# Minibinder variants against MazF

The target is the mRNA interferase MazF from Actinomycetes.

Target sequence: MRGDVYRLRAPRDAVGHERKGARYAVVVQSDDLNLSTTIVAPTSTSAHPYVFRPEVTVRGEPTRLMLDQLRAVDVEKAIGERVGRLSPAEMVEVNRLLRAVLDIL

Starting binder sequence: SISKAEIKKGMRETARQIKKLLADPNAKFSAKNKRAAYQLLEAAAREGYSGDDVPDEDDGGGDDAPDIRLELLIMNYLLYKALLKKS

Predicted complex (target, then binder):
């Protein structure tokens, strides 16, 4: 659910895009929205440290959460196993950055 | 949590990095990103975030092509600015 870290299944199409190396994603969509799709932010250990790519810990390893690359994915097709959850402190910062990225109060 | 002082520092550092990238004679940029960068730098100078006093340190920006790096730097500056308005 929101704040949980999932393994991403490899995408196959020519659109959206083939984000190679994005093996994990964090769900950022509200848990009140029970849809067949969900909005995720992918992680990358090699991402440059821009302010919209805060550092988080996944499976004990530092990585960057790419808030500039939000995408809607099909839950059944794209969402694999749950591998963790962001800490409350990490979620406070992610929420603050999302409000700035999305221009929300 | 990032402080107002850290946000302002990030804005000045990012503006300096944009200037340095634009000055690279080997880099090629789209007209769109070049225009956005110059407009950003003009506004940054008016608002006190020119970065002229920031030490010239090369962060590299990873392996992205120069035009992609420029786009990400523009976004970095604008996001710091948005955070400052909300702080």
């Amino acid at each position: 659910m929101r704040g949980d870290v999932y393994r991403l299944r490899a995408p196959r199409d020519a659109v959206g895009h083939e984000r190679k190396g994005a093996r994990y994603a964090v769900v950022v969509q509200s848990d009140d929205l029970n849809l067949s799709t969900t909005i995720v932010a992918p992680t990358s250990t090699s991402a440059h440290p821009y302010v919209f790519r805060p550092e988080v810990t996944v499976r004990g390893e530092p990585t960057r959460l790419m808030l500039d690359q939000l995408r809607a994915v099909d839950v059944e097709k794209a969402i694999g196993e749950r591998v963790g959850r962001l800490s409350p402190a990490e979620m406070v910062e992610v929420n603050r950055l999302l409000r700035a990225v999305l221009d929300i109060l | 949590s990032i402080s107002k002082a850290e946000i302002k520092k990030g804005m000045r550092e990012t503006a300096r990095q944009i200037k340095k990238l634009l000055a690279d004679p080997n880099a090629k940029f789209s007209a769109k990103n070049k225009r956005a960068a110059y407009q950003l730098l003009e506004a940054a100078a008016r608002e006190g975030y020119s970065g002229d006093d920031v030490p010239d340190e090369d962060d590299g920006g990873g392996d992205d092509a120069p035009d992609i790096r420029l786009e990400l730097l523009i976004m970095n500056y604008l996001l710091y600015k948005a955070l400052l308005k909300k702080s």

Every structure and outcome here is computed, and none comes from a laboratory measurement.

## 1. G62Y, L72K, M75H

The starting binder is the first reference, the best design so far. On its helix 3, L72 rests against target Y50 and F52, and M75 against F52. Binder loop residue G62 grazes target H48.

The design ranks far lower and is set aside. It has no reliable placement on the target, so its contacts cannot be read. Putting polar side chains against two aromatic rings is a plausible cause, though no swap is tested alone.

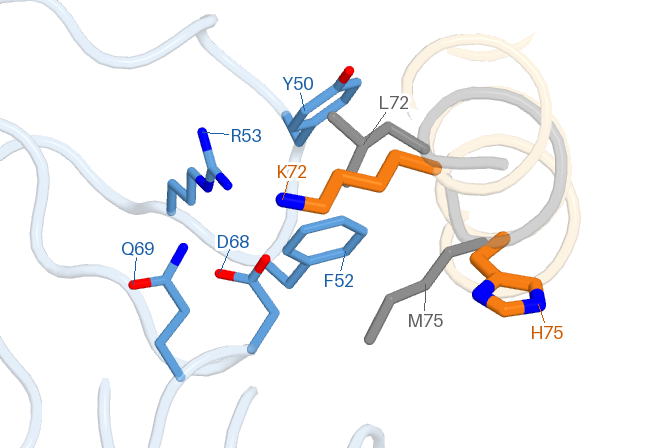
L72K and M75H near target Y50, F52, R53 and D68, with old side chains gray, new ones orange and target residues blue. Only one of the repeated predictions is pictured each time, with dashes for its possible hydrogen bonds; a bond that most other predictions lack is treated as absent in the text.

## 2. R35E, G60D

Both swaps add an acidic residue to the binder. Neither R35 on helix 2 nor G60 in the loop has a lasting contact with the target.

Predicted affinity is essentially unchanged, and the reference stays. Binder E35 remains out of contact and D60 only brushes target H48, so the new charges seem to find no useful partner.

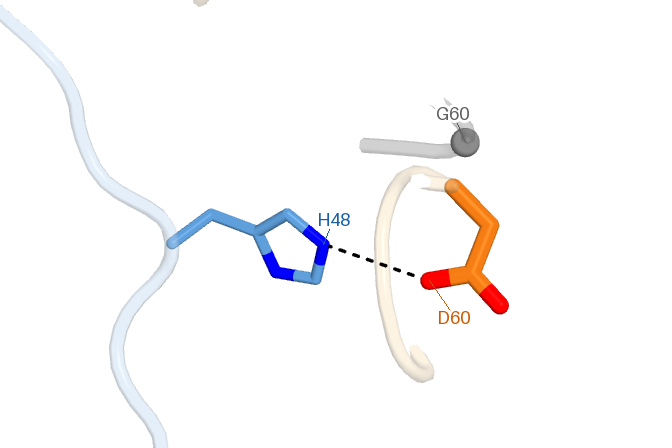
G60D beside target H48.

## 3. D64L

Binder D64, a loop residue with no consistent target contact, becomes a hydrophobic leucine.

The design ranks about level with the reference and is not kept. L64 now lies against target H48. Binder D63 gains a hydrogen bond to that histidine, while binder D59 rests on target Y50 and hydrogen-bonds to it. The contacts do not explain why this brings no benefit.

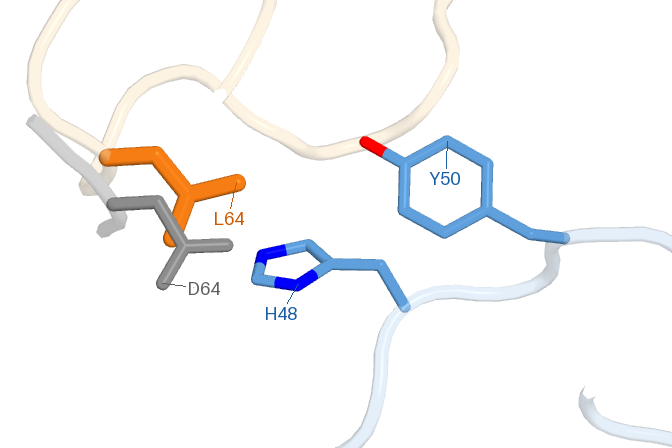
D64L with target H48 and Y50.

## 4. L72Y, N76W, L79F

Three residues on binder helix 3 become aromatic. L72 touches target Y50 and F52, while N76 lies against target Y50 and hydrogen-bonds to the backbone of target V51. L79 sits among target V51, F52, A100 and V101.

Together the swaps are predicted to destabilize the complex severely, and they are dropped. No dependable bound arrangement emerges. The rings may overcrowd this face, and tryptophan probably cannot reproduce the asparagine's hydrogen bond.

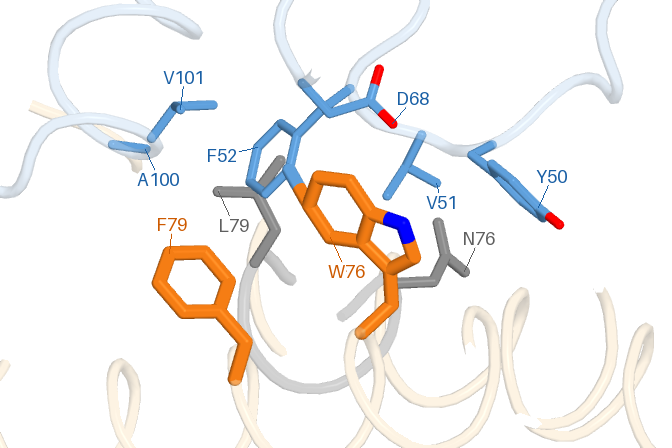
N76W and L79F among target Y50, V51, F52, A100 and V101.

## 5. I2L, D64L

D64L returns, paired with a swap near the binder's N-terminus. In the reference, I2 just reaches target R96 and D64 has no regular partner.

This design is superior by the score and becomes the reference. The backbone of L2 hydrogen-bonds to target R96, and the loop contacts of design 3 with target H48 and Y50 reappear. Since D64L alone is neutral, I2L appears to make the difference, at least alongside L64. Leucine branches farther from the main chain, which may let the backbone turn toward the arginine.

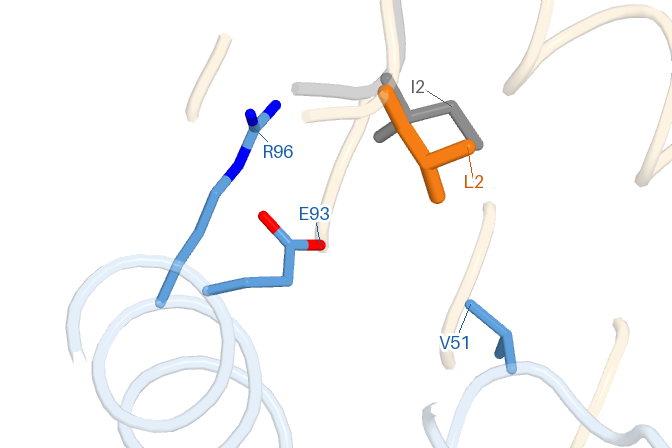
I2L near target V51, E93 and R96.

## 6. D59V, D63T, N76W

Each replaced binder residue makes a hydrogen bond: D59 to target Y50, D63 to target H48, and N76 to the backbone of target V51. D59 and N76 also lean on the tyrosine.

Predicted affinity is far lower, so the reference holds. The binder's position becomes uncertain. Design 4 also carries N76W and fares similarly, which casts suspicion on the tryptophan, but losing the two aspartates could matter too.

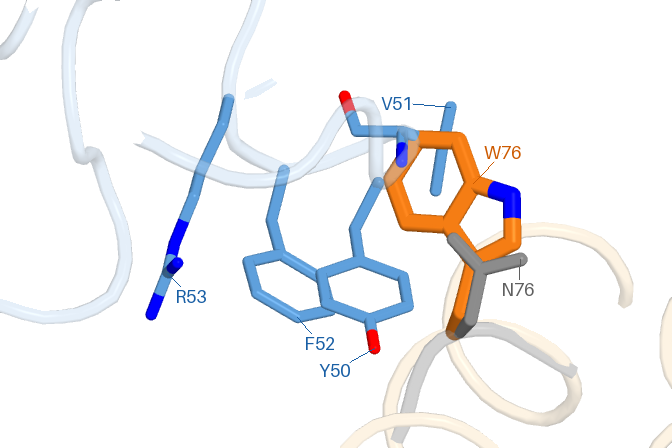
N76W laid onto the earlier design's pose, with target Y50, V51, F52 and R53.

## 7. L79I

Binder L79 occupies the hydrophobic patch formed by target V51, F52, A100 and V101. Isoleucine keeps its size but moves the branch next to the backbone.

The swap is predicted to stabilize the complex and is carried forward. I79 leaves target F52 but keeps its other partners. Binder A82 now meets target A100, and binder L83 reaches target R96. The altered shape probably lets the end of helix 3 settle closer to the target helix.

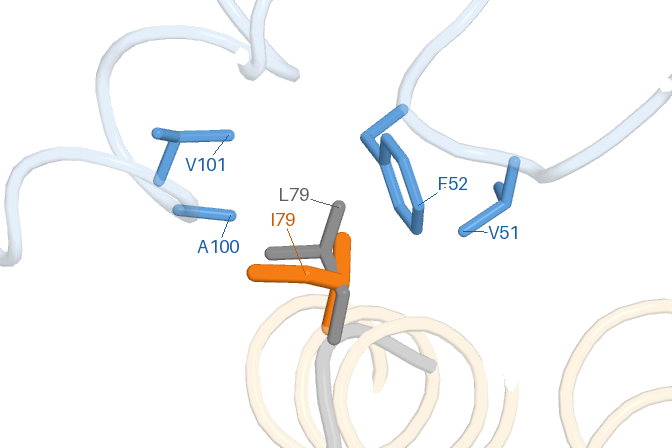
L79I among target V51, F52, A100 and V101.

## 8. L72F, I79V, K86M

All three swaps lie on binder helix 3. L72 contacts target Y50 and F52, I79 contacts target V51, A100 and V101, and K86 hydrogen-bonds to the backbone of target I104.

The design ranks higher and takes over as the reference. F72 sets a ring against the same aromatic pair, and V79 touches target V51, F52 and V101. M86 trades the lysine's hydrogen bond for packing along target R96, R99 and A100. Binder M75 also reaches target D68, while binder S1 loses a hydrogen bond to target R96. Better nonpolar fit may outweigh the lost bonds, but no single swap can take the credit.

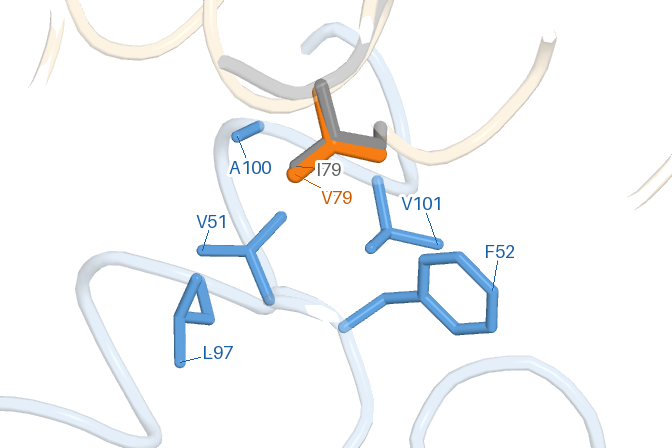
I79V with target V51, F52, L97, A100 and V101.

## 9. S1G, F72M, M75F

Binder S1, which skims target E93 and R96, becomes glycine. F72, against target Y50 and F52, exchanges residue types with M75, against target F52 and D68.

The combination is expected to hurt and is not adopted. M72 keeps both aromatic partners, F75 touches target F52 and V101 but not D68, and G1 remains marginal. The ring may be more useful at position 72, although a more flexible terminus could also contribute.

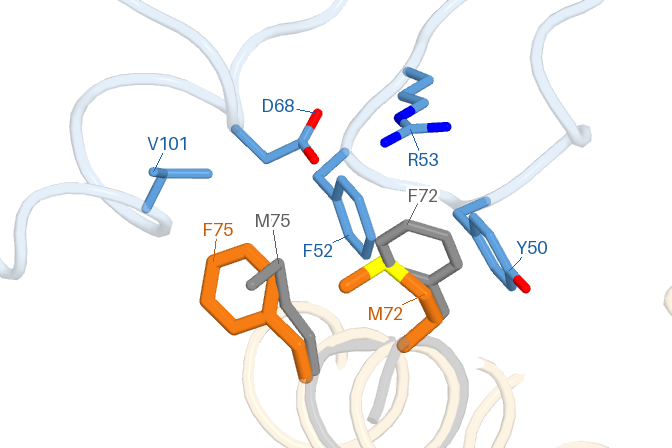
F72M and M75F near target Y50, F52, D68 and V101.

## 10. R69L, M75Y, V79L

On binder helix 3, R69 lightly touches target Y50, M75 lies against target F52 and D68, and V79 meets target V51, F52 and V101.

By the score this design is far inferior, and the reference stands. L69 stays peripheral, Y75 loses target D68, and L79 adds target A100. Binder D59 and D63 lose their hold on target Y50 and H48. Extra bulk at 75 and 79 may shift the helix and disturb the loop; design 7 also argues against leucine at 79.

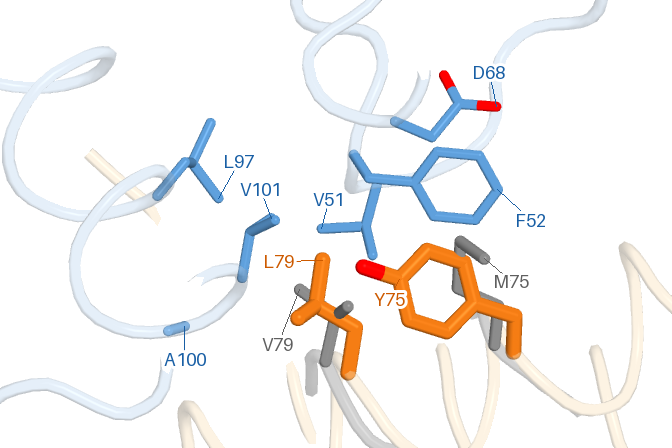
V79L and M75Y with target V51, F52, D68, A100 and V101.

## 11. V79L, Y80I, L83I

These swaps reshape the hydrophobic face of binder helix 3. V79 touches target V51, F52 and V101, Y80 covers target V51, and L83 lies along target R96, L97 and A100.

The design ranks far below the reference and is discarded. With no trustworthy bound structure, any reason is tentative. All three new side chains are nonpolar, which suggests that this surface requires a particular shape as well as hydrophobicity.

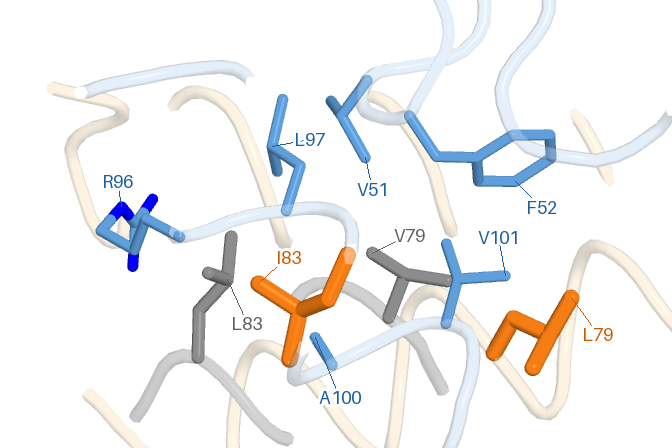
V79L and L83I near target V51, F52, R96, L97 and A100.

## 12. E13K

This swap reverses a charge on binder helix 1, where E13 makes no persistent target contact.

It is expected neither to help nor to hurt, and the reference is retained. K13 is likewise out of contact, which probably explains the tolerance. Binder D59 stops resting against target Y50, at no evident cost.

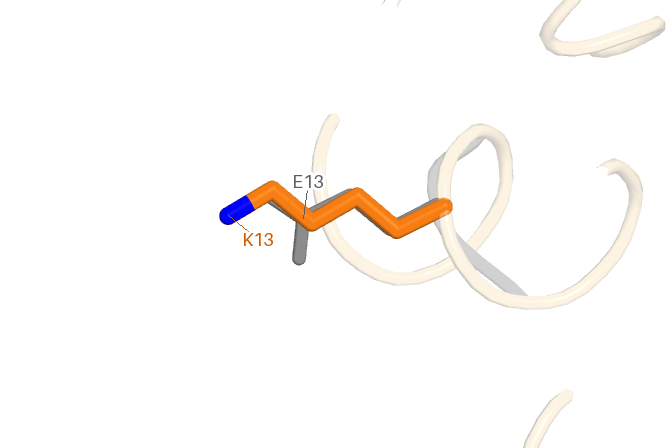
E13K, with no target residue close enough to be drawn.

## 13. G61Y, A82Y

Two small binder residues become tyrosines. G61 in the loop brushes target H48 and Y50, and A82 on helix 3 sits against target A100.

The pair is predicted to destabilize the complex greatly and is left behind. Y61 lies on target H48, while Y82 contacts target A100 and D103 and hydrogen-bonds to the latter. However, binder D59 loses target Y50, and the backbone of binder G60 loses its hydrogen bond to target H48. The large rings seem to gain their contacts by displacing a better arrangement.

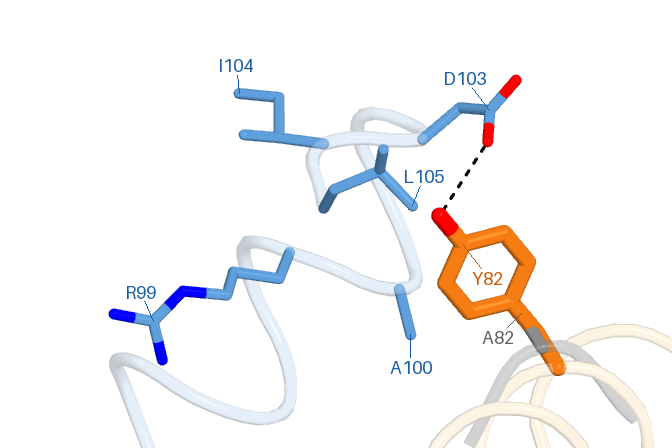
A82Y beside target R99, A100, D103 and I104.

## 14. D59F, D63Y

Aromatic residues replace two aspartates in the binder loop. D59 rests on target Y50 and hydrogen-bonds to it, and D63 hydrogen-bonds to target H48.

Predicted affinity is lower, and neither swap is kept. F59 moves against target H48 and bonds to it through the backbone. Y63 finds no stable partner, and binder L64 comes off the histidine. The short carboxylates probably organize this loop in a way the rings cannot.

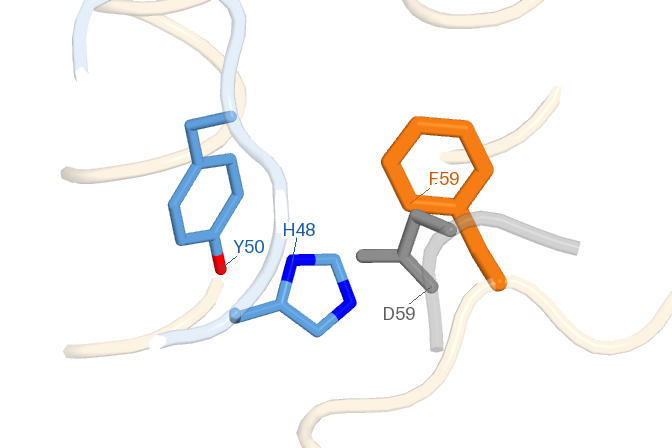
D59F with target H48 and Y50.

## 15. D59E, D63P, Y80H

Binder D59 and D63, the hydrogen-bond partners of target Y50 and H48, change again. So does binder Y80, which lies against target V51.

The result is inferior by the score, leaving the reference in place. H80 still touches target V51, but E59 and P63 make no lasting contact, and binder G60 and L64 both lose target H48. The loop is the likelier source of the loss. Glutamate preserves the charge at 59, so charge alone seems insufficient here, though the proline confounds the comparison.

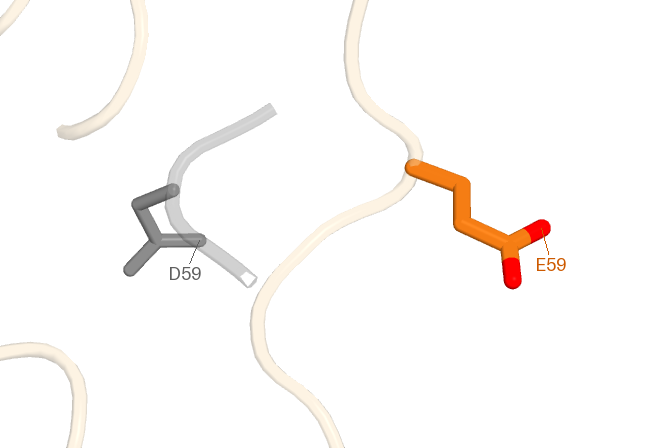
D59E with the old binder laid onto the new pose and no target residue near enough to be drawn.

## 16. L2P

Proline replaces binder L2, whose backbone hydrogen-bonds to target R96.

The swap is expected to hurt, so leucine stays. P2 loses that bond and only grazes target E93. A new hydrogen bond from binder S1 to target E93 apparently does not compensate. Proline may hold the terminus in a shape poorly suited to reaching the arginine.

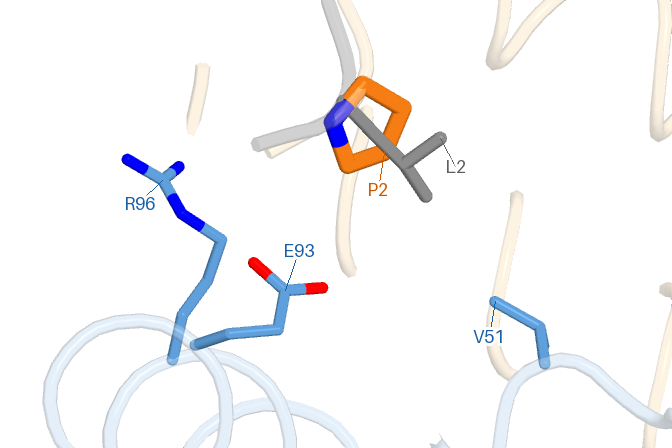
L2P near target V51, E93 and R96.

## 17. G60P, L64K

Both binder residues engage target H48, G60 through a backbone hydrogen bond and L64 through its side chain.

This design ranks lower and is not carried forward. P60 keeps the bond and adds contact with target P49 and Y50. K64 has no steady partner, and binder D59 and D63 lose target Y50 and H48. Either the stiffer backbone or the missing leucine could be rearranging the loop.

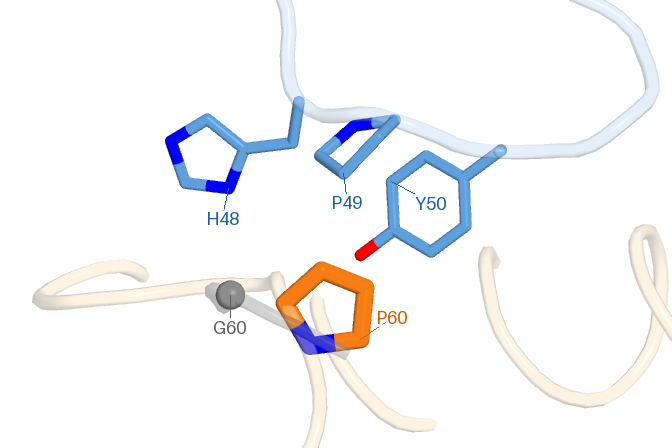
G60P against target H48, P49 and Y50.

## 18. L2A

Binder L2, linked to target R96 by a backbone hydrogen bond, is trimmed to alanine.

Predicted affinity is lower than for the reference, which remains. A2 loses the bond and hardly reaches the arginine. Alanine has the same backbone groups as leucine, so the leucine side chain probably helps position them, a reading that also fits isoleucine and proline here.

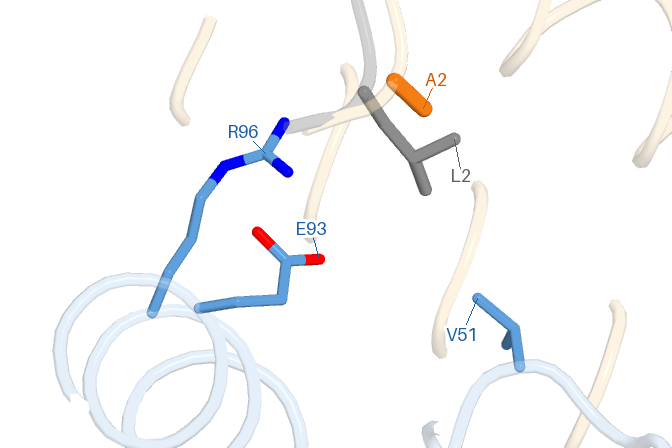
L2A with target V51, E93 and R96.

## 19. V79M

A longer, flexible methionine replaces binder V79, which touches target V51, F52 and V101.

The swap is predicted to destabilize the complex and is not retained. M79 keeps those partners and adds target A100, but binder M75 loses target D68 and binder A82 loses target A100. The longer side chain may prop the helix away from the target, consistent with isoleucine outranking leucine at this position.

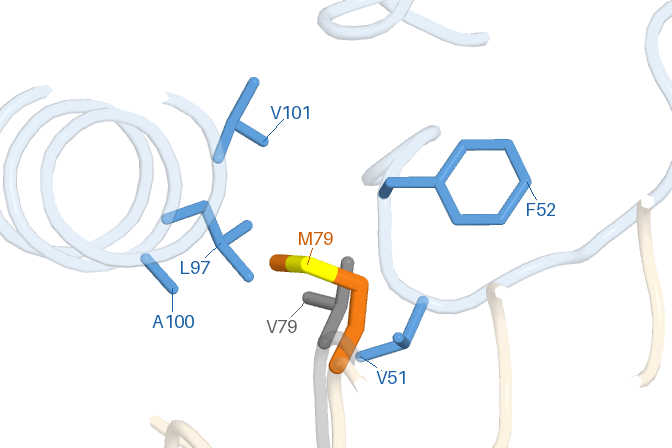
V79M among target V51, F52, L97, A100 and V101.

## The overall best design

Design 8 is the best of the series and ranks far higher than the start. It carries I2L, D64L, L72F, L79V (by way of isoleucine) and K86M, and its interface is predicted with confidence.

Final binder sequence: SLSKAEIKKGMRETARQIKKLLADPNAKFSAKNKRAAYQLLEAAAREGYSGDDVPDEDDGGGDLAPDIRLEFLIMNYLVYKALLKMS

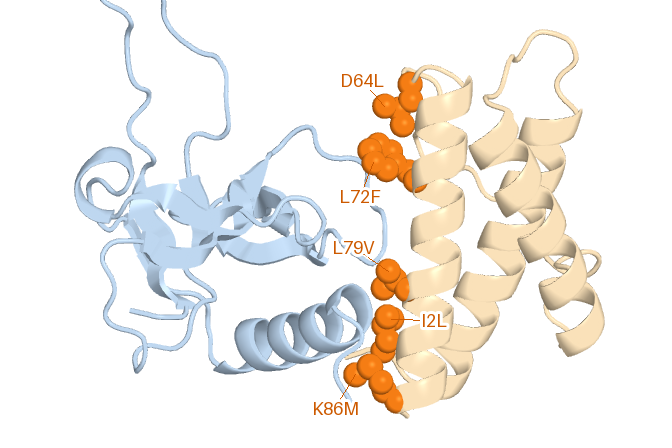
The final complex, with the target pale blue, the binder pale orange and side chains that differ from the start as orange spheres.

## What MazF wants from a binder

The predictions favor a mostly hydrophobic helix bridging the target's Y50–F52 loop and its R96–V101 helix. Binder position 79 does best with a compact, beta-branched residue, valine or isoleucine, rather than leucine or methionine. Around it, the favored binder has F72 against target Y50 and F52, M75 against target F52 and D68, and N76 bonded to the backbone of target V51. Binder Y80 covers that valine, while a small A82 and nonpolar L83 and M86 line the target helix. Support for these surrounding choices comes only from combined swaps.

Beyond the helix, the predictions favor short hydrogen-bond acceptors at binder 59 and 63, with glycines at 60 and 61 and leucine at 64, around target H48 and Y50. Forming these loop contacts brings no gain alone, but designs that break their hydrogen bonds rank lower. Leucine is preferred at binder position 2, where the backbone meets target R96.

The modelled results argue against combinations that crowd positions 75, 76, 79 or 82 with large rings, or that put polar residues at 72 and 75. They favor side chains that fit while leaving their neighbors' contacts intact.